The target is the Cpl-7 lysozyme C-terminal domain-containing protein from Parvibacter caecicola.

Target sequence: MVADVIAGKYGNGQERREKLKAAGFDPDEVQAAVNRALTAEEPELPGAARDPADKYVCKTYVTKASALNVRTGPGTDSRKKAKAELTPDGQRHSNDEGQLLPGTRVTVSQVRRAGSDWWGLIPSGWIALEWHGAVYVK

Starting minibinder sequence: MPPLSEDEIDRYLSELHNIVDDLDEPDSKAAIRLHRKLVAIKRGSGLAFTEADLEEFERLKAKAKAARS

Modelled complex:
């Protein structure tokens, strides 16, 4: 799928979104995969292919990022949520841009792996647990 | 430039992650490359975070902020 999109098999822009939806794919998730493929011309970070399936699990983590986006889905192609879109607890632990402050306890209810990246669903939405070799929770 | 503390590296990493989808190519690739360099530094690669890297970081941050306006 990703190689086919890069080769132009599904068109571009709005046509691509429509074709992907018709084929049963989420255009936003496909765009995230394409962006990763385009940036992967650099060597992959060590350990990506060897991570166990349970490296991150459904539990409470503490954020260590200085400002962690909360998104509508897994991936940097998913829209960043505004502060008002977070739960009341999320709003209390976020800055004016809706990014979680460091030291925020977050309870992950779903985990999504994307290559070497890991995303977690919390009550306010999706956050990066690990992205491009950096760990954002502890 | 003095060596970065672990906390400073983690701040740069967070900020780069947070701005990447506000940037077009080639700036989005530049942000990812800088993020990967900082990870390598944190892992003990021997690479240095230079004044040029800081200048690039500030340029990318300013461009992302302008894109959000």
């Amino acid at each position: 799928m990703v190689a086919d999109v890069i080769a132009g098999k599904y068109g571009n822009g709005q046509e691509r979104r429509e074709k992907l939806k018709a084929a049963g794919f989420d255009p936003d998730e496909v765009q995230a995969a394409v962006n990763r493929a385009l940036t992967a011309e650099e060597p992959e970070l060590p350990g990506a292919a060897r991570d166990p399936a349970d490296k991150y699990v459904c539990k409470t983590y503490v954020t260590k990022a200085s400002a962690l986006n909360v998104r509508t889905g897994p991936g940097t192609d998913s829209r960043k949520k505004a502060k008002a879109e977070l739960t009341p607890d999320g709003q209390r632990h976020s800055n004016d841009e809706g990014q979680l402050l460091p030291g925020t306890r977050v309870t992950v209810s779903q985990v999504r792996r994307a290559g070497s990246d890991w995303w977690g669903l919390i009550p306010s939405g999706w956050i990066a647990l690990e992205w491009h070799g950096a760990v954002y929770v502890k | 430039m003095p060596p970065l503390s672990e906390d400073e590296i983690d701040r740069y990493l967070s900020e780069l992650h947070n701005i990447v989808d506000d940037l077009d190519e080639p700036d989005s690739k530049a942000a990812i490359r800088l993020h990967r360099k900082l990870v390598a530094i944190k892992r003990g690669s021997g690479l240095a975070f230079t004044e040029a890297d800081l200048e690039e970081f500030e340029r990318l941050k300013a461009k992302a902020k302008a894109a959000r306006s």

All structures here are computed rather than measured, as is every verdict on whether an edit strengthens, weakens or maintains binding.

## Asp21Asn and Glu25Thr

The first mutant combines Asp21Asn with Glu25Thr and is predicted to diminish binding relative to the start, which remains the working design. Asp21, in the binder's first helix, forms salt bridges with target Arg71 and Lys80, while Glu25 sits in a loop without a lasting partner. The mutant cannot be placed reliably on the target, so its contacts are unknown. Position 21 is the likelier cause, though the edits are not separated.

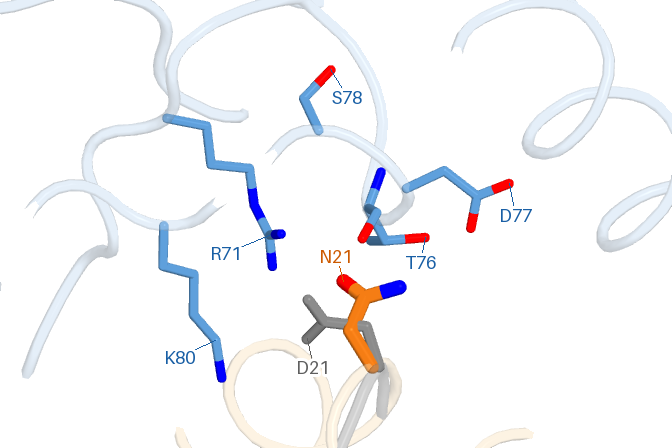
Asp21Asn laid onto the earlier pose, with the old side chain in gray, the new one in orange and target residues, including Arg71 and Lys80, in blue. Here and below, any dashes link polar atoms that lie close in one sampled model; some don't hold up in repeat predictions, and the text doesn't count them.

## Asp21Glu and Val39Lys

With Asp21Glu and Val39Lys, predicted affinity decreases sharply. No dependable model of the complex emerges. Glutamate keeps the charge facing target Arg71 and Lys80 but extends it by a carbon. In the binder's second helix, lysine replaces a compact valine resting on target Gly133 and Ala134. Either longer side chain could be a poor fit.

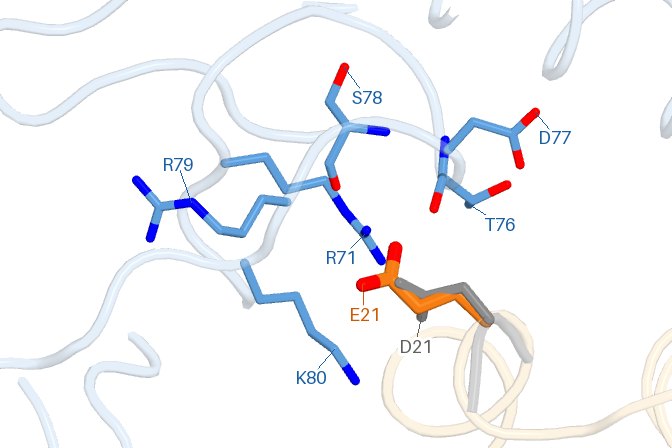
Asp21Glu overlaid on the earlier pose, near target Arg71, Thr76 and Lys80.

## Asn18Asp and Lys29Glu

Asn18Asp with Lys29Glu leaves predicted affinity about the same, and neither is kept. Binder Asn18 hydrogen-bonds to target Asn69 and the backbone of target Ala67. Aspartate keeps the former bond and adds a salt bridge to target Lys80, but the binder shifts and its Asp21 loses its salt bridges, so gains and losses may cancel. Binder Lys29 only grazes target Glu41, and its replacement finds no regular partner.

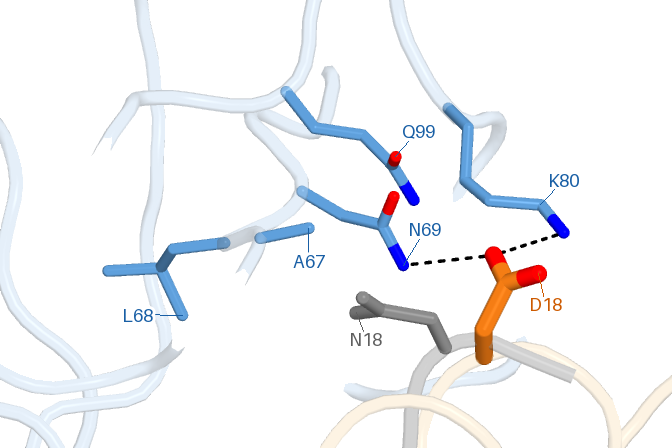
Asn18Asp beside target Ala67, Asn69 and Lys80.

## His17Leu

His17Leu is predicted to boost binding greatly, and this mutant becomes the working design. In the first helix, histidine lies against target Trp119, Trp131 and Tyr136. Leucine stays against Trp131 and Tyr136, and its backbone hydrogen-bonds to target Arg71. A nonpolar side chain plausibly suits this aromatic patch because it has no polar ring atoms to bury. Elsewhere, binder Arg33 now meets target Asn35, and binder Ala48 meets target Asn12.

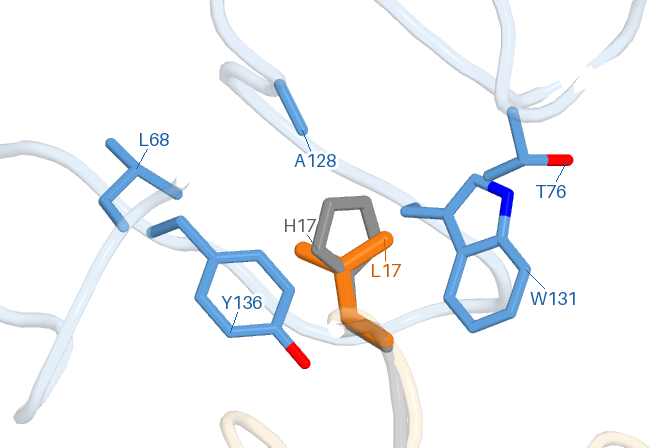
His17Leu with target Trp131 and Tyr136, the old binder laid onto the new pose.

## Arg43Leu

The Arg43Leu mutant is inferior by the score and is dropped. Arg43, in the binder's second helix, hydrogen-bonds to the backbone of target Gly133. Leucine's side chain cannot do this and makes no lasting contact. The binder also shifts, rearranging the hydrogen bonds of its Ser14 and Asn18, which suggests that the arginine helps hold it in position.

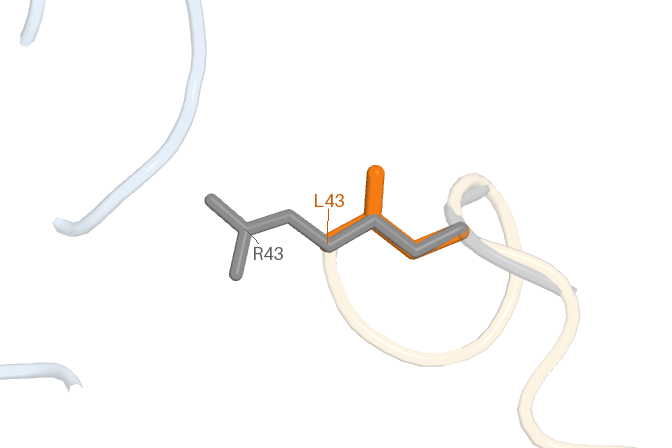
Arg43Leu with the old binder laid onto the new pose and no target residue near enough to draw.

## Arg36Asn and Gly46Lys

Together, Arg36Asn and Gly46Lys are predicted to destabilize the complex severely. Asparagine preserves the arginine's hydrogen bond to the backbone of target Leu38 but gives up its contact with target His132. In a binder loop, the lysine settles against target Gly8, which glycine only brushes. Binder Leu13 gains contact with target Tyr136, while binder Ile32 comes away from target Trp131 and His132. That lost packing may matter most, but it cannot be assigned to either edit.

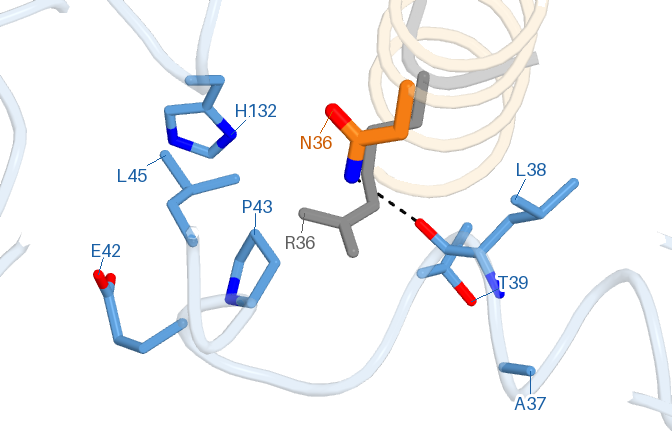
Arg36Asn among target Leu38, Leu45 and His132.

## Arg33His and Arg43Asn

For Arg33His with Arg43Asn, predicted affinity decreases. Neither shorter side chain engages the target: position 33 loses its contact with target Asn35, and position 43 its hydrogen bond to target Gly133. Binder Ala48 also leaves target Asn12. As with Arg43Leu, the result suggests that arginine's reach is useful at 43, although Arg33His may contribute.

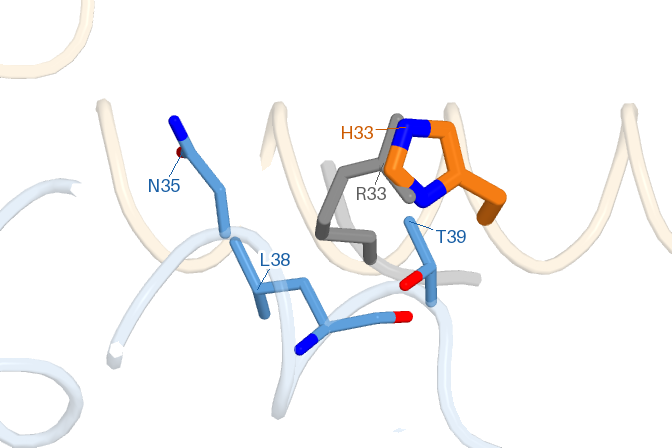
Arg33His near target Asn35, Leu38 and Thr39.

## Ala48Arg

Ala48Arg is about level with the working design by the score and is not adopted. The alanine, in a binder loop, touches target Asn12, whereas arginine has no consistent contact. The contact with Asn12 therefore appears to be worth little.

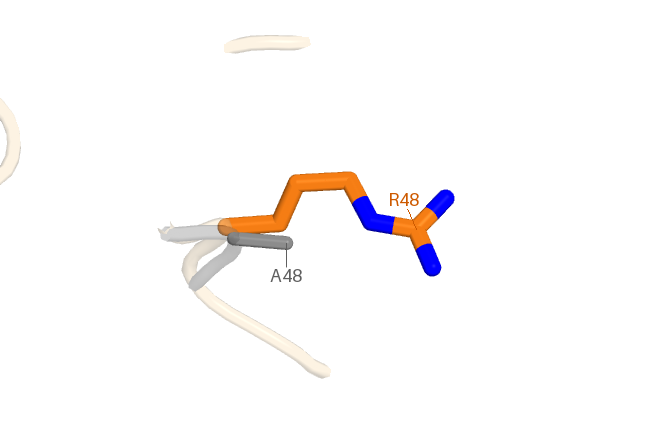
Ala48Arg with the old binder overlaid on the new pose and no target residue close enough to show.

## Ser14Thr

Ser14Thr is predicted to stabilize the complex and joins His17Leu in the working design. The serine, in the first helix, hydrogen-bonds to the backbone of target Ser66, while threonine instead nestles against target Ala67. Its extra methyl group may supply useful nonpolar surface next to this target loop. The gain comes even though binder Asn18 loses its hydrogen bond to target Asn69, and the contacts with target Asn35 and Asn12 lapse.

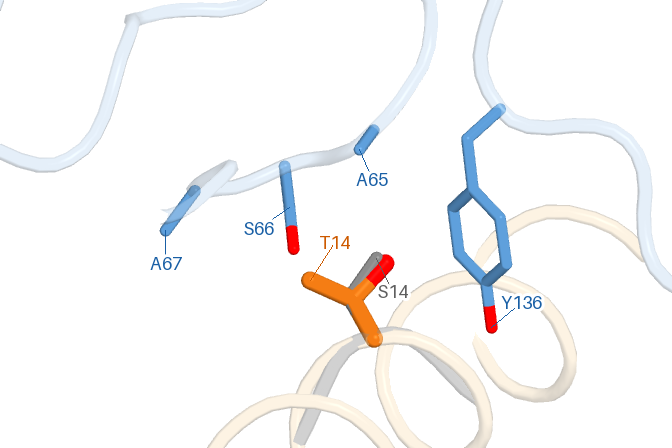
Ser14Thr beside target Ala65, Ser66 and Ala67, the old binder laid onto the new pose.

## Asp10Thr and Lys63Ala

Pairing Asp10Thr with Lys63Ala makes little difference to predicted binding, so the working design stands. Binder Asp10 has no stable partner, but threonine there leans on target Ala65, as binder Thr14 now does too. Meanwhile, binder Arg36 loses its hold on target His132. Position 63, in the third helix, stays out of the interface with either side chain.

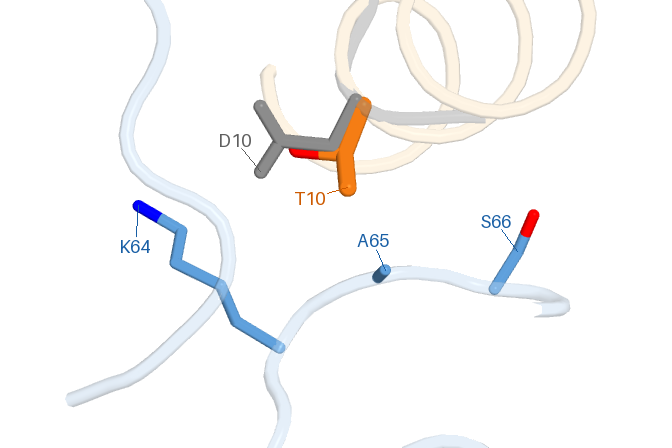
Asp10Thr near target Lys64, Ala65 and Ser66, the old binder overlaid on the new pose.

## His35Arg

His35Arg is predicted to diminish binding drastically. Binder His35, in the second helix, fits against target Trp131 and His132 and hydrogen-bonds to target Tyr136. With arginine, no trustworthy bound arrangement is found. A long, charged side chain probably cannot reproduce the compact ring's combination of packing and hydrogen bonding.

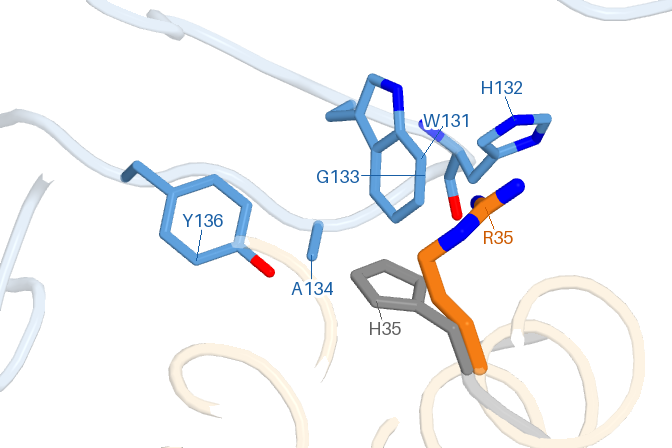
His35Arg laid onto the earlier pose, with target Trp131, His132 and Tyr136.

## Arg36Gln

With Arg36Gln, predicted affinity holds roughly steady, and the working design keeps arginine. That arginine both lies against target His132 and hydrogen-bonds to it, while glutamine only skims it. These contacts seem dispensable, so their loss alone is unlikely to explain the earlier result for Arg36Asn with Gly46Lys.

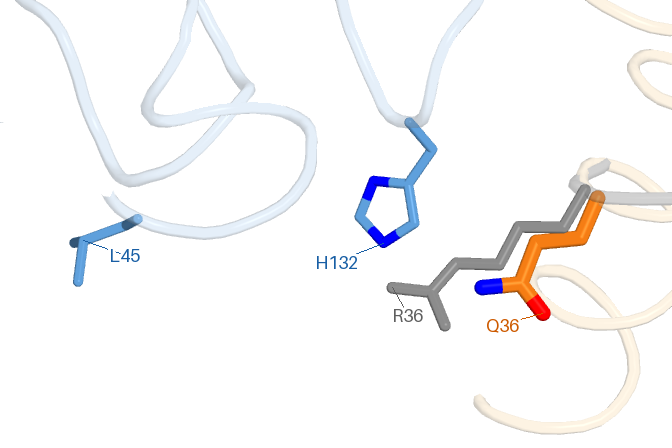
Arg36Gln beside target Leu45 and His132.

## Leu17Ile and Arg36Phe

The mutant carrying Leu17Ile and Arg36Phe is far inferior by the score. Isoleucine keeps leucine's contacts with target Arg71, Trp131 and Tyr136 but touches target Thr76 in place of Ala128. Phenylalanine stays against target His132 without the arginine's hydrogen bond. The binder shifts, and although its Asn18 regains the bond to target Asn69, its Ile32 separates from target Trp131 and His132. This echoes the Arg36Asn and Gly46Lys mutant and hints that packing at position 32 matters, though either edit could be responsible.

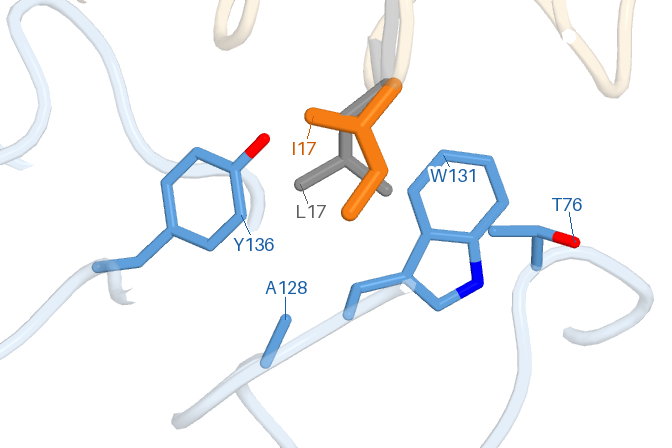
Leu17Ile among target Thr76, Ala128, Trp131 and Tyr136, the old binder laid onto the new pose.

## Asp10Thr and Ala48Arg

When Asp10Thr is combined with Ala48Arg, predicted affinity increases, and both enter the working design. Unlike the aspartate, Thr10 rests on target Ala65. The binder shifts so that its Thr14 also meets target Ala65 and Ser66 and hydrogen-bonds to the Ser66 backbone. Position 48 has no lasting contact before or after.

A closer fit to this target loop may explain the gain. However, Ala48Arg alone and Asp10Thr with Lys63Ala are both neutral in earlier mutants, so neither edit earns sole credit, and the contacts do not reveal what Arg48 adds.

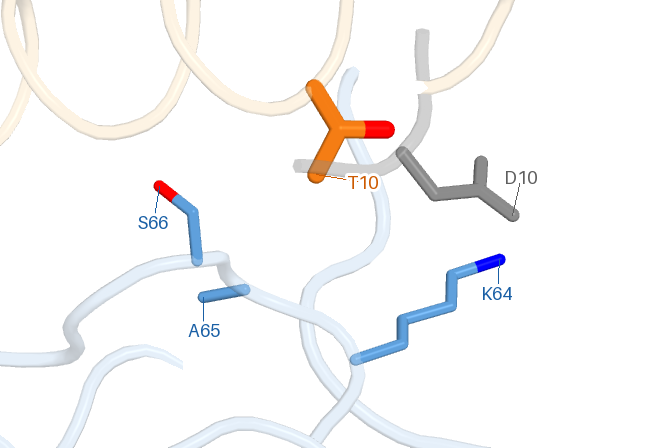
Asp10Thr with target Lys64, Ala65 and Ser66.

## Asp21Ser and Ile32Val

Asp21Ser with Ile32Val is predicted to leave binding much as it is, and the pair is not carried forward. Serine trades the salt bridges to target Arg71 and Lys80 for a hydrogen bond to the backbone of target Thr76. Valine maintains isoleucine's packing against target Trp131 and His132, and binder Arg36 picks up target Leu38. A negative charge at position 21 thus appears not to be essential, at least in this pairing.

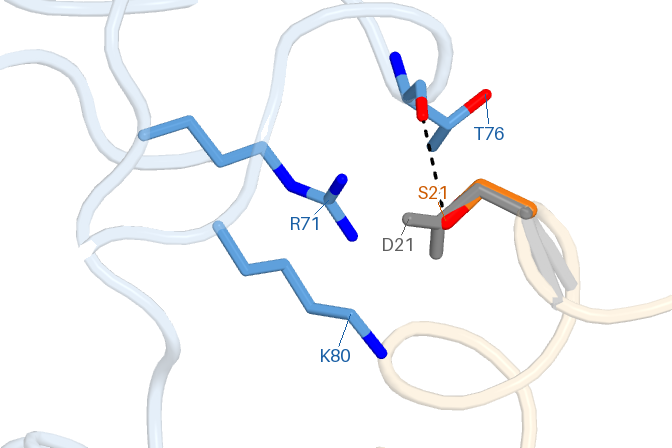
Asp21Ser near target Arg71, Thr76 and Lys80, the old binder overlaid on the new pose.

## Asp21Gln

On its own, Asp21Gln is predicted to destabilize the complex greatly. Glutamine removes the charge that pairs with target Arg71 and Lys80, and the mutant's placement is too uncertain to read new contacts. Since serine is tolerated while the asparagine, glutamate and glutamine mutants all lose ground, size and hydrogen-bond geometry may count for more here than charge alone.

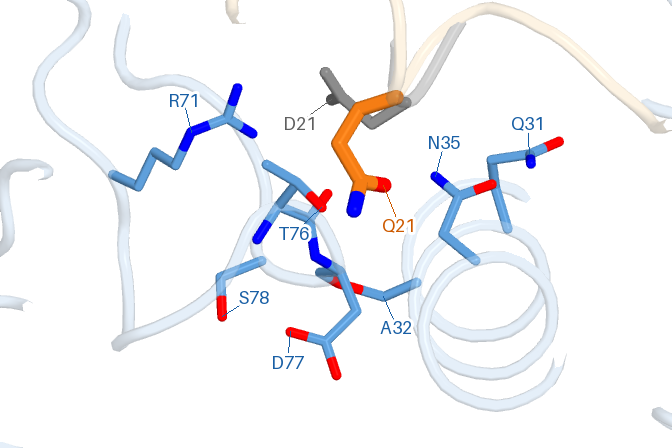
Asp21Gln laid onto the earlier pose, near target Arg71, Thr76 and Ser78.

## Leu17Phe and Ala67Ser

With the binder edits Leu17Phe and Ala67Ser, predicted affinity decreases steeply. Phenylalanine retains target Trp131 and Tyr136 and adds Thr76, Trp119 and Ala128, but the backbone hydrogen bond to target Arg71 disappears. The binder shifts, and its Thr10, Asn18 and Val20 lose their packing against target Ala65, Asn69 and Thr76, respectively. Binder position 67, in the third helix, makes no regular contact either way, so the likelier cause is the bulky ring displacing the first helix.

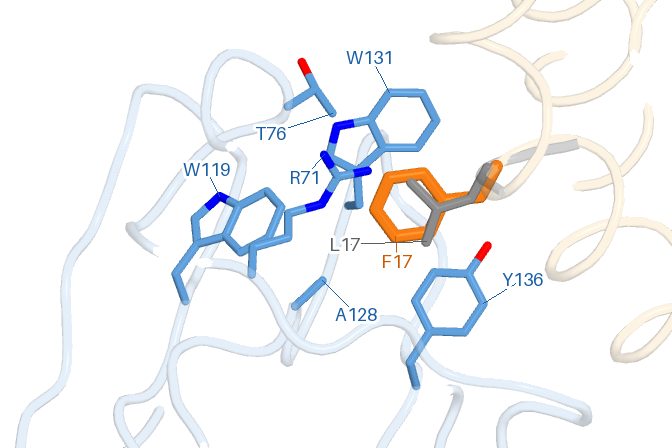
Leu17Phe among target Arg71, Trp119, Trp131 and Tyr136, the old binder laid onto the new pose.

## The final design

The best design overall carries Asp10Thr, Ser14Thr, His17Leu and Ala48Arg. It is far superior to the start by the score, and its interface is predicted with confidence.

Final sequence: MPPLSEDEITRYLTELLNIVDDLDEPDSKAAIRLHRKLVAIKRGSGLRFTEADLEEFERLKAKAKAARS

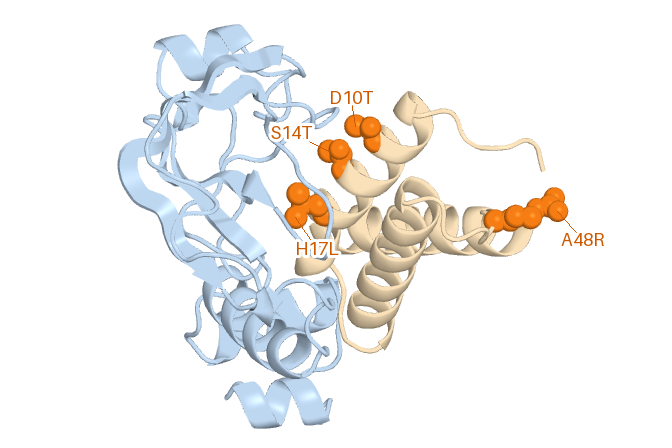
The whole final complex, with the target in pale blue, the binder in pale orange and side chains that differ from the start as orange spheres.

## What this target wants from a binder

The predictions favor a binder whose first two helices cover target Trp131, His132 and Tyr136. The clearest preference is for a medium-sized nonpolar side chain, leucine, at binder position 17. Histidine at 35 combines packing with a hydrogen bond, and isoleucine or valine at 32 appears to support it.

Around this core, the predictions favor threonine at 14 against the target loop from Ala65 to Ala67, and threonine at 10 when accompanied by arginine at 48. Position 21 suits aspartate facing target Arg71 and Lys80, with serine tolerated alongside Ile32Val. Arginine at 43 reaches the backbone of target Gly133, while position 36 accepts either arginine or glutamine.

The predictions argue against glutamine at 21, arginine at 35 and leucine at 43. Isoleucine or phenylalanine at 17, asparagine or glutamate at 21, lysine at 39 and edits that pull position 32 off the target also look unfavorable, though that evidence comes only from paired edits.